# Shaping a minibinder for a pentapeptide repeat protein

The surface this binder covers is a patch of short strands and loops on a pentapeptide repeat-containing protein from Actinomycetes. It is rich in arginine, with glutamates, serines and a few nonpolar side chains in between.

The target's sequence is: MRWTSCGRVSPSTVAERAVPLASVIGTSYIGGRVLSGAVEPGTELRDLDFEDCRIEGATLELSVWRRCALDSCTLVGVNLSRASLIDVRLADCTMRDSKAQAVRWSGVRAGGLAPRSVTFEACRLDYGSFAETDVRGMRFVRCSLVEADFGGADARAVEFVDCDLSGARFTGADLRGALVVGATGLGLDVREARTAGLRVDPGGALALVDALGVQVVDGPGVGDRSVEGDGSVGERDR

The starting binder, with 70 residues and three helices, is: REPTPEVKDLIKRVIHEEYARANAAEGSEEALTQAEVDQRIIERVYEIDPDGYTREEIEAFLDAILDGDD

The two are predicted to dock like this:
């Protein structure tokens, strides 16, 4: 039997040779590899299953992914901006230190019945669409999500930690049990989403009040001293 | 020529509208690439734009917005 894409590769390290991502086009299964490189805008990656792979430093702008699956993969330092994701499956993946501007994640299917872990760390995800998408239990840590759309998403137990949510939309989203801490620009209107069990920090609580059109003012004595030093209750971390 | 705040706001609004339209057309041949959606955005902005920017200018503004130019 000939093994051409066997998954016998050692754990990924900096010393392992990276396979050019373009070279896997036209194959079907890639297991346990480190991949890198660029594809031309409009390049189609079709019918590819990645398992236990690391994609590093890849330039994937405007790439087109059709019927691909990524399972237990890590994407680091990639640029996936304006890519098309059409019938893509993600399970147990991490994207880190990456840019994926203006991606419509609605073309991504969560794997199976149980939520599969998907984490974004230190990513730019501005203008991304998660509308009507199952994002249950996803984690966004130190991400930019400016103008991102979570409208109608199933976002139960989603976590946003230290994210920029300026202009992000949550109309019709299910945020039960979600966590939002350290956010900037949270504009969630709790009247337009399901929020039972939503957890926020004090800055998030002020943002929720502000989104209702209620103006928060200093009370007597609050402005007397540099808040800790210098402001009002709860305004530092948000 | 620099984009006005009005055309920037128009572009952002049309982005959201066209993404929603693309998502709702998940039917048979709906699988538009992001490049095809972006072309729809450019054309709609061109048709609505009160400042008379060209399609090429609108494309450049869209690119700057989506690439994260502040």
């Amino acid at each position: 039997m000939r093994w051409t894409s066997c998954g016998r590769v050692s754990p990924s390290t900096v010393a392992e040779r990276a396979v050019p991502l373009a070279s896997v086009i036209g194959t079907s299964y890639i297991g346990g590899r480190v991949l890198s490189g660029a594809v031309e805008p409009g390049t189609e990656l079709r019918d590819l299953d990645f398992e236990d792979c690391r994609i590093e430093g890849a330039t994937l702008e405007l790439s087109v992914w059709r019927r691909c699956a990524l399972d237990s993969c890590t994407l680091v330092g990639v640029n996936l901006s304006r890519a098309s994701l059409i019938d893509v499956r993600l399970a147990d993946c991490t994207m880190r230190d990456s840019k994926a501007q203006a991606v419509r994640w609605s073309g991504v299917r969560a794997g199976g019945l149980a939520p599969r872990s998907v984490t974004f760390e230190a990513c730019r995800l501005d203008y991304g669409s998660f509308a009507e998408t199952d994002v249950r239990g996803m984690r966004f840590v130190r991400c930019s999500l400016v103008e991102a759309d979570f409208g109608g998403a199933d976002a139960r137990a989603v976590e946003f930690v230290d994210c920029d949510l300026s202009g992000a939309r949550f109309t019709g989203a299910d945020l039960r049990g979600a966590l939002v801490v350290g956010a900037t620009g949270l504009g969630l209107d709790v009247r337009e989403a399901r929020t039972a069990g939503l957890r926020v920090d004090p800055g998030g609580a002020l943002a929720l009040v502000d989104a209702l059109g209620v103006q928060v003012v200093d009370g007597p004595g609050v402005g007397d001293r540099s808040v800790e030093g210098d402001g009002s209750v709860g305004e530092r971390d948000r | 020529r620099e984009p006005t705040p009005e055309v920037k706001d128009l572009i952002k609004r049309v982005i959201h509208e066209e993404y929603a339209r693309a998502n709702a057309a998940e039917g048979s041949e709906e699988a538009l690439t992001q490049a095809e959606v972006d072309q729809r955005i450019i054309e709609r902005v061109y048709e609505i734009d009160p400042d008379g920017y060209t399609r090429e200018e609108i494309e450049a503004f869209l690119d700057a917005i989506l690439d994260g130019d502040d």

Every structure and outcome here is a model's prediction, and none comes from an experiment. Each variant makes replacements in the binder and is compared with the baseline, the best design up to that point.

## 1. What comes of changing glutamate 29 to arginine?

The replacement is predicted to be tolerated, and the baseline stays. Neither side chain makes lasting contact with the target from this binder loop, which probably explains why reversing the charge matters so little.

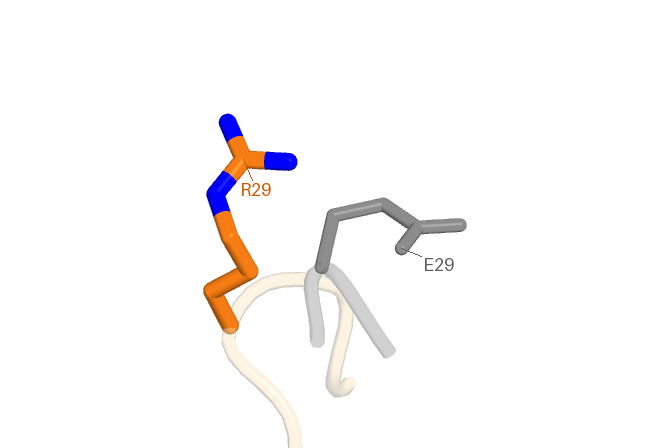
Glutamate 29 to arginine, with the old side chain in gray and the new in orange; target residues, blue in these close-ups, are too distant to appear here. Here and below, any dashes link polar atoms that lie close in one sampled model; the description keeps to bonds found in a majority of the models.

## 2. How does tyrosine 19 to phenylalanine fare?

It ranks better and becomes the baseline. In the binder's first helix, tyrosine rests against the target's Arg104. Phenylalanine keeps that contact and also meets the target's Ala102. Removing the hydroxyl may let the ring settle more closely against this small nonpolar neighbor.

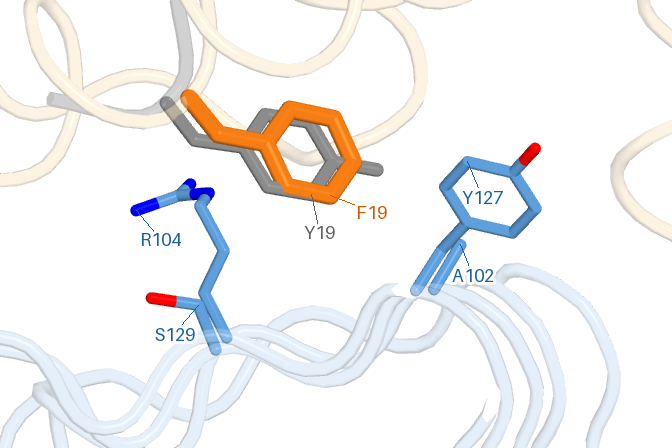
Tyrosine 19 to phenylalanine, beside the target's Ala102, Arg104, Tyr127 and Ser129.

## 3. What about phenylalanine 19 to valine, threonine 33 to glutamine and glycine 68 to leucine?

Together they are predicted to be very damaging and are dropped. Valine still touches the target's Arg104 but misses Ala102, while glutamine keeps threonine's contact with the target's Val64. Leucine trades glycine's backbone hydrogen bond to the target's Arg124 for contact with Arg82 and Gln101. The binder's Asp67 gains a salt bridge to that same Arg124, to no net benefit. Losing the ring is a plausible cause, though it is not isolated.

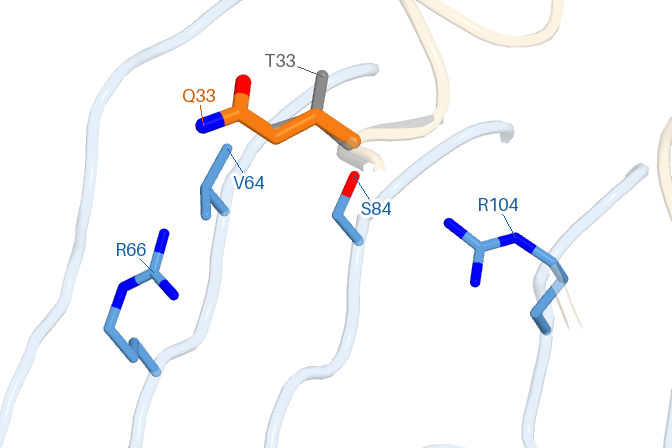
Threonine 33 to glutamine, near the target's Val64, Arg66, Ser84 and Arg104.

## 4. Does isoleucine 42 to valine make a difference?

The ranking is essentially unchanged, so isoleucine stays. This position in the second helix has no stable target contact with either residue, and the binder seems able to spare a methyl group there.

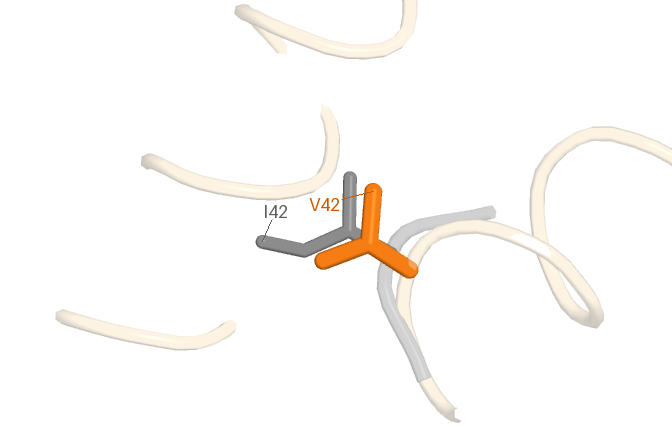
Isoleucine 42 to valine, with no target residue near enough to draw.

## 5. Where does histidine 16 to methionine lead?

It ranks far worse and is set aside. From the first helix, histidine lies against the target's Glu147 and Arg169 and hydrogen-bonds to both. Methionine merely touches that arginine. Histidine can donate and accept hydrogen bonds, which probably suits these oppositely charged neighbors as a nonpolar chain cannot.

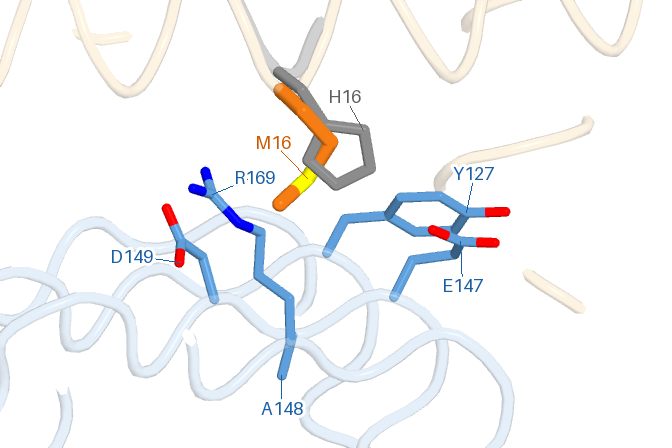
Histidine 16 to methionine, among the target's Tyr127, Glu147, Asp149 and Arg169.

## 6. What follows from glutamine 34 to histidine, aspartate 38 to tyrosine and aspartate 67 to glutamine?

The prediction is severe damage, and the baseline holds. In the second helix, histidine hydrogen-bonds to the target's Arg82 but gives up glutamine's bond to Arg104. Tyrosine touches the target's Arg82 where aspartate formed a salt bridge. Glutamine 67 removes a negative charge near the target's Glu61, and its backbone bonds to Arg124 instead of Lys99. The lost polar links may outweigh that relief, but the effects cannot be separated.

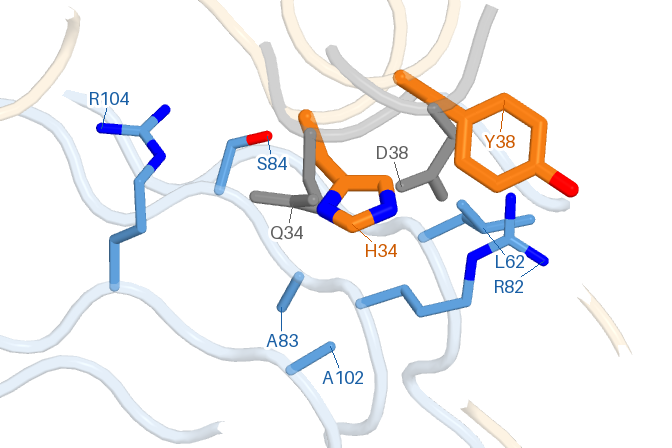
Glutamine 34 to histidine and aspartate 38 to tyrosine, near the target's Arg82, Ser84 and Arg104.

## 7. How do isoleucine 15 to threonine, aspartate 38 to isoleucine and aspartate 63 to glutamate turn out?

This variant ranks far below the baseline and is discarded. Beforehand, isoleucine leans on the target's Tyr127 and both aspartates form salt bridges to its Arg82. Afterward, the binder cannot be placed reliably, so new contacts are unknown. Glutamate preserves one charge, but losing the other or shrinking a nonpolar contact could be costly.

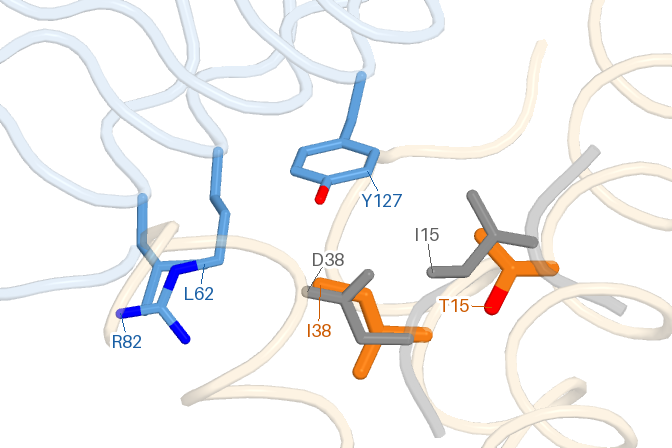
Aspartate 38 to isoleucine and isoleucine 15 to threonine, with the target's Leu62, Arg82 and Tyr127.

## 8. What is the effect of alanine 25 to leucine, glutamate 26 to leucine and tyrosine 46 to phenylalanine?

The combination is predicted to be advantageous, and all three enter the baseline. At the end of the first helix, glutamate touches the target's Gly107 and forms a salt bridge with Arg104. Leucine 26 gives up the bridge and lies across the target's Ser106 and Gly107, while the binder's Ala31 gains contact with the target's Ile86. Positions 25 and 46 make no consistent target contact before or after. A snugger nonpolar fit may help, but no single replacement can be credited.

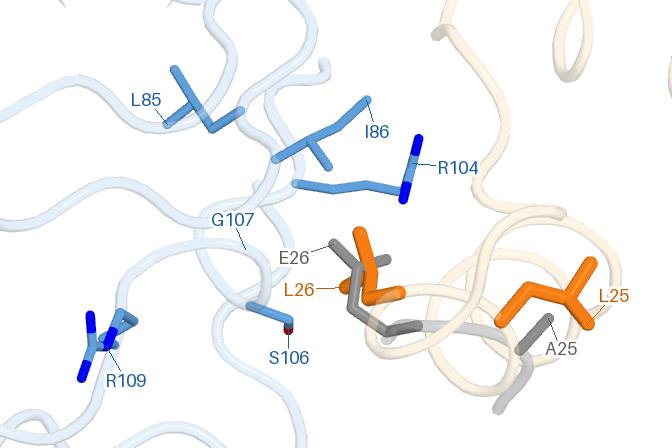
Glutamate 26 to leucine and alanine 25 to leucine, near the target's Ile86, Arg104, Ser106 and Gly107.

## 9. What happens with phenylalanine 19 to serine, asparagine 23 to lysine and leucine 32 to asparagine?

They rank much worse, and none is kept. Serine only grazes the target's Arg104 and Ser129, leaving Ala102 behind. Lysine finds a salt bridge with the target's Glu132 but abandons asparagine's hydrogen bonds to Arg104, Ser106 and Ser129. Position 32 retains its backbone bond to the target's Arg104. One new charge pair apparently cannot make up for the ring and the polar network.

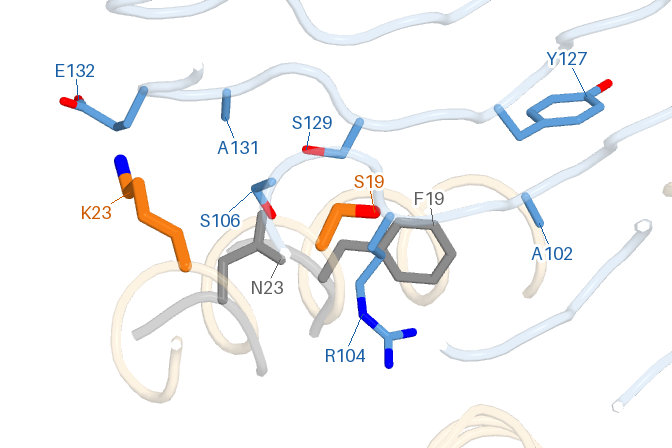
Asparagine 23 to lysine and phenylalanine 19 to serine, with the target's Arg104, Ser106, Ser129 and Glu132.

## 10. How does the design respond to lysine 12 to arginine?

It ranks about level, and lysine remains. Both long, positive side chains reach from the first helix to lie against the target's Tyr127. Arginine adds a hydrogen bond to that tyrosine, perhaps too exposed to water to contribute much.

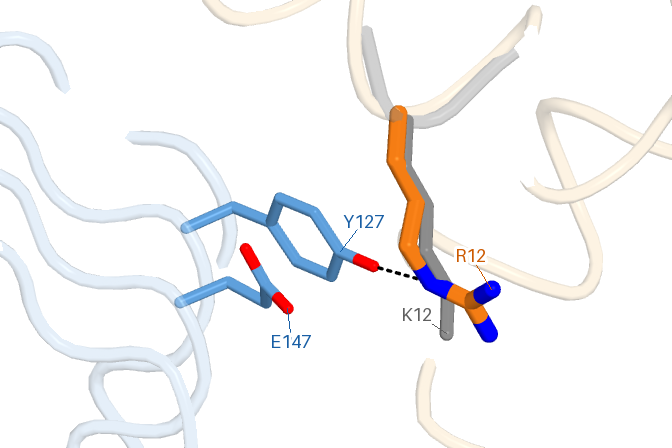
Lysine 12 to arginine, beside the target's Tyr127 and Glu147.

## 11. What results from histidine 16 to arginine, phenylalanine 19 to leucine and glutamine 34 to phenylalanine?

Heavy damage is predicted, leaving the baseline in place. Arginine makes a salt bridge with the target's Glu147 but brings positive charge close to its Arg169. Leucine keeps the ring's target contacts and adds Tyr127. Phenylalanine 34 spreads over the target's Arg82, Ala83, Ala102 and Arg104 without glutamine's hydrogen bonds. The binder's Asn23 also loses its bond to the target's Arg104. Broader nonpolar contact seems a poor exchange for these polar links.

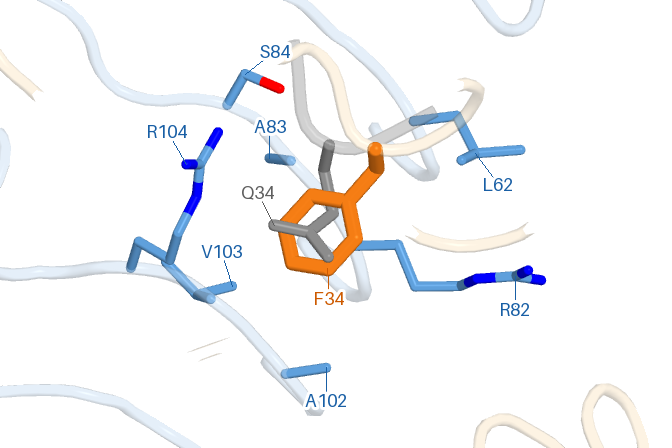
Glutamine 34 to phenylalanine, among the target's Arg82, Ala83, Ser84, Ala102 and Arg104.

## 12. What does valine 37 to arginine do?

It ranks far worse and is not retained. Valine, in the second helix, just brushes the target's Arg104. With arginine, the model finds no dependable arrangement of the complex. Crowding and repulsion beside the target's arginine are reasonable guesses at the cause.

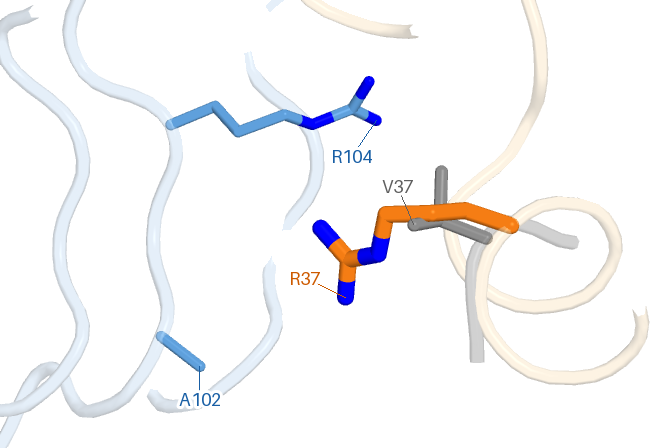
Valine 37 to arginine, near the target's Ala102 and Arg104.

## 13. And valine 37 to phenylalanine, aspartate 38 to asparagine and aspartate 63 to glycine?

These are predicted to be strongly damaging and go no further. Phenylalanine presses more fully on the target's Arg104, but both salt bridges to its Arg82 disappear. Asparagine touches that arginine and bonds to its backbone, whereas glycine hardly reaches it. The binder shifts, and its Asn23 swaps the target's Arg104 for Asp149. Lost charge, added bulk or both could be responsible.

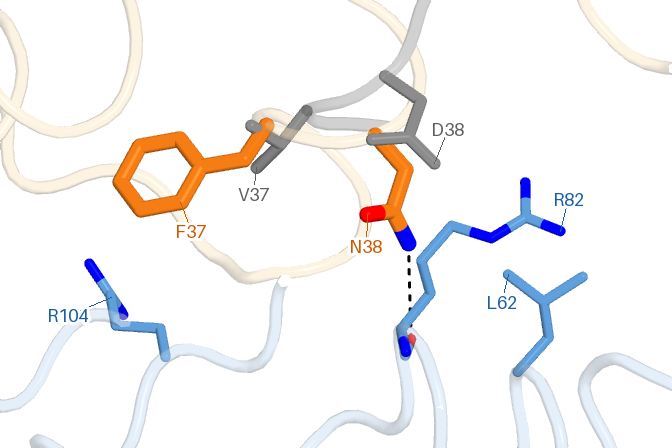
Aspartate 38 to asparagine and valine 37 to phenylalanine, with the target's Leu62, Arg82 and Arg104.

## 14. Where does threonine 33 to arginine leave the design?

It falls far down the ranking, so threonine stays. Both residues touch the target's Val64 from a binder loop. Arginine adds a salt bridge to the target's Glu44 and a hydrogen bond to the backbone of Gly42, but approaches the positive Arg66. Repulsion or the longer chain may outweigh the new bonds.

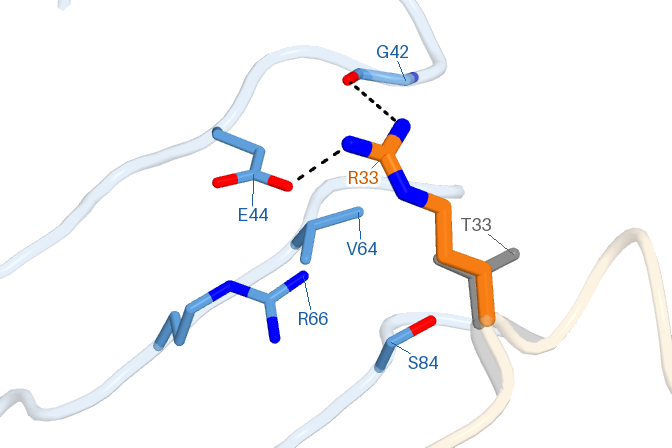
Threonine 33 to arginine, among the target's Gly42, Glu44, Val64 and Arg66.

## 15. What is predicted for leucine 62 to arginine?

The replacement looks highly damaging and is dropped. Leucine, in the third helix, only skims the target's Arg82, and with arginine the binder's placement becomes uncertain. The added charge may repel that target residue, or the loss of leucine may unsettle the binder's own core.

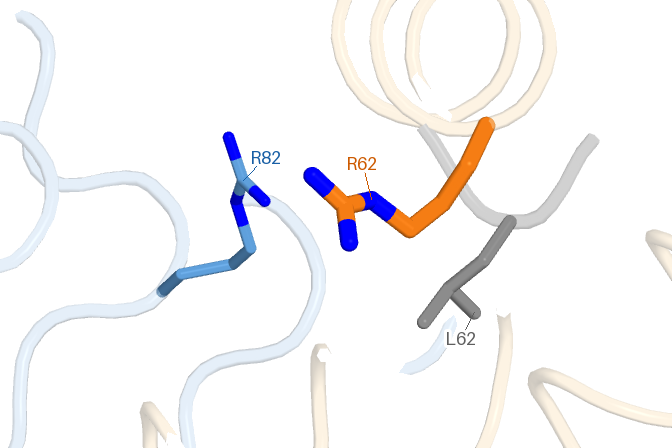
Leucine 62 to arginine, next to the target's Arg82.

## 16. How does isoleucine 65 to threonine compare?

It is predicted to be tolerated, with no clear gain, and the baseline is unchanged. Threonine maintains isoleucine's contact from the third helix to the target's Tyr127, and the binder's Lys12 picks up a salt bridge with the target's Glu147. A smaller branched side chain appears sufficient here.

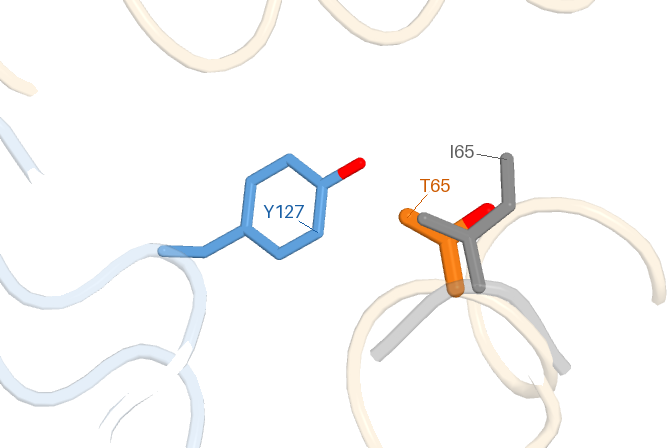
Isoleucine 65 to threonine, against the target's Tyr127.

## 17. What do lysine 12 to alanine, alanine 35 to valine and leucine 66 to arginine bring?

The variant ranks much worse and is left behind. Alanine 12 touches the target's Glu147 instead of Tyr127, and position 35 still only grazes the target's Leu62. Arginine 66 keeps contact with the target's Ala102 and Arg82, now with like charges adjacent, but loses Tyr127 and a backbone bond to Gln101. The binder's His16 also parts from the target's Glu147. Repulsion and an uncovered tyrosine may both contribute.

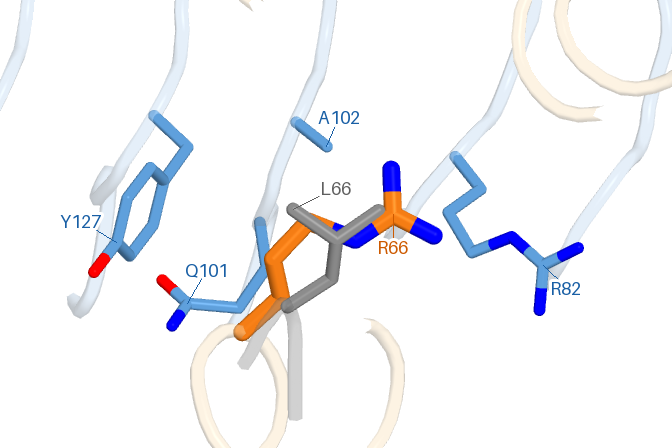
Leucine 66 to arginine, near the target's Arg82, Gln101, Ala102 and Tyr127.

## 18. What happens on changing aspartate 67 to proline?

It ranks worse, and aspartate is retained. Proline removes the negative charge near the target's Glu61, and the backbone bond moves from the target's Lys99 to Gln101. The binder's Leu66 loses the target's Arg82, while its His16 leaves the target's Glu147 for Asp149. Proline's rigid backbone may distort the end of the third helix enough to disturb these contacts.

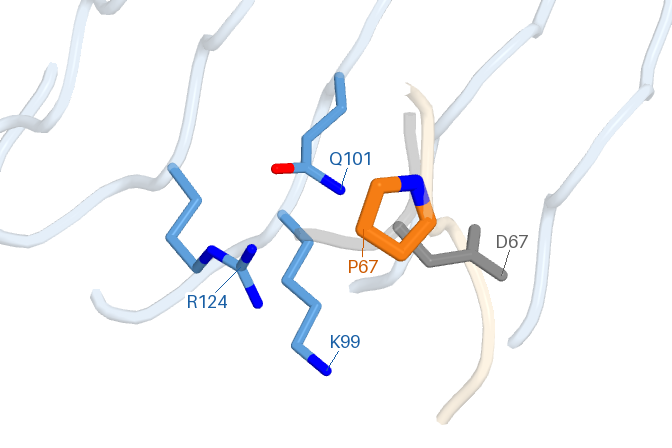
Aspartate 67 to proline, with the target's Lys99, Gln101 and Arg124.

## What does this target want from a binder?

The best design is variant 8, which ranks far better than the start and has a confidently predicted interface. It carries tyrosine 19 to phenylalanine, alanine 25 to leucine, glutamate 26 to leucine and tyrosine 46 to phenylalanine.

Its sequence is: REPTPEVKDLIKRVIHEEFARANALLGSEEALTQAEVDQRIIERVFEIDPDGYTREEIEAFLDAILDGDD

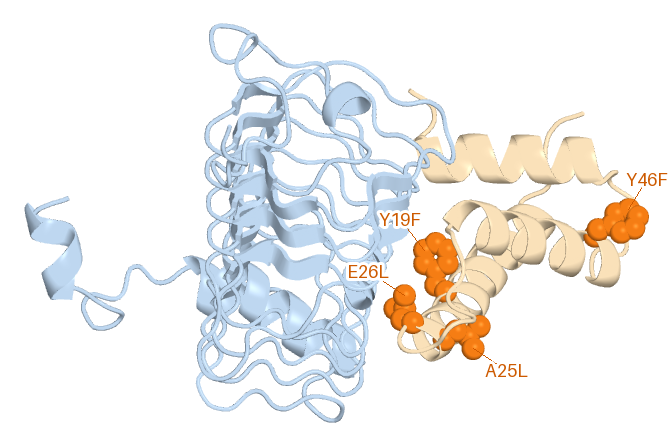
The final complex, with the target pale blue, the binder pale orange and the side chains that differ from the start as orange spheres.

The predictions favor a binder that surrounds the target's arginines with nonpolar surface, hydrogen bonds and negative charge. Phenylalanine is preferred at binder position 19, against the target's Ala102 and Arg104. The binder's Asn23 and Gln34 hydrogen-bond to that arginine, and its Asp38 and Asp63 pair with the target's Arg82, although these four were only replaced in combinations. Histidine at position 16 suits the target's Glu147 and Arg169.

Nonpolar contact comes from the binder's Leu26 over the target's Ser106 and Gly107, and from its Ile15, Ile65 and Leu66 around the target's Tyr127. The predictions allow some latitude at binder positions 12, 29, 42 and 65.

They disfavor new positive charge near the target's arginines, most clearly at binder positions 33, 37 and 62, as well as methionine at 16 and proline at 67. An added salt bridge alone is no assurance of stronger predicted binding.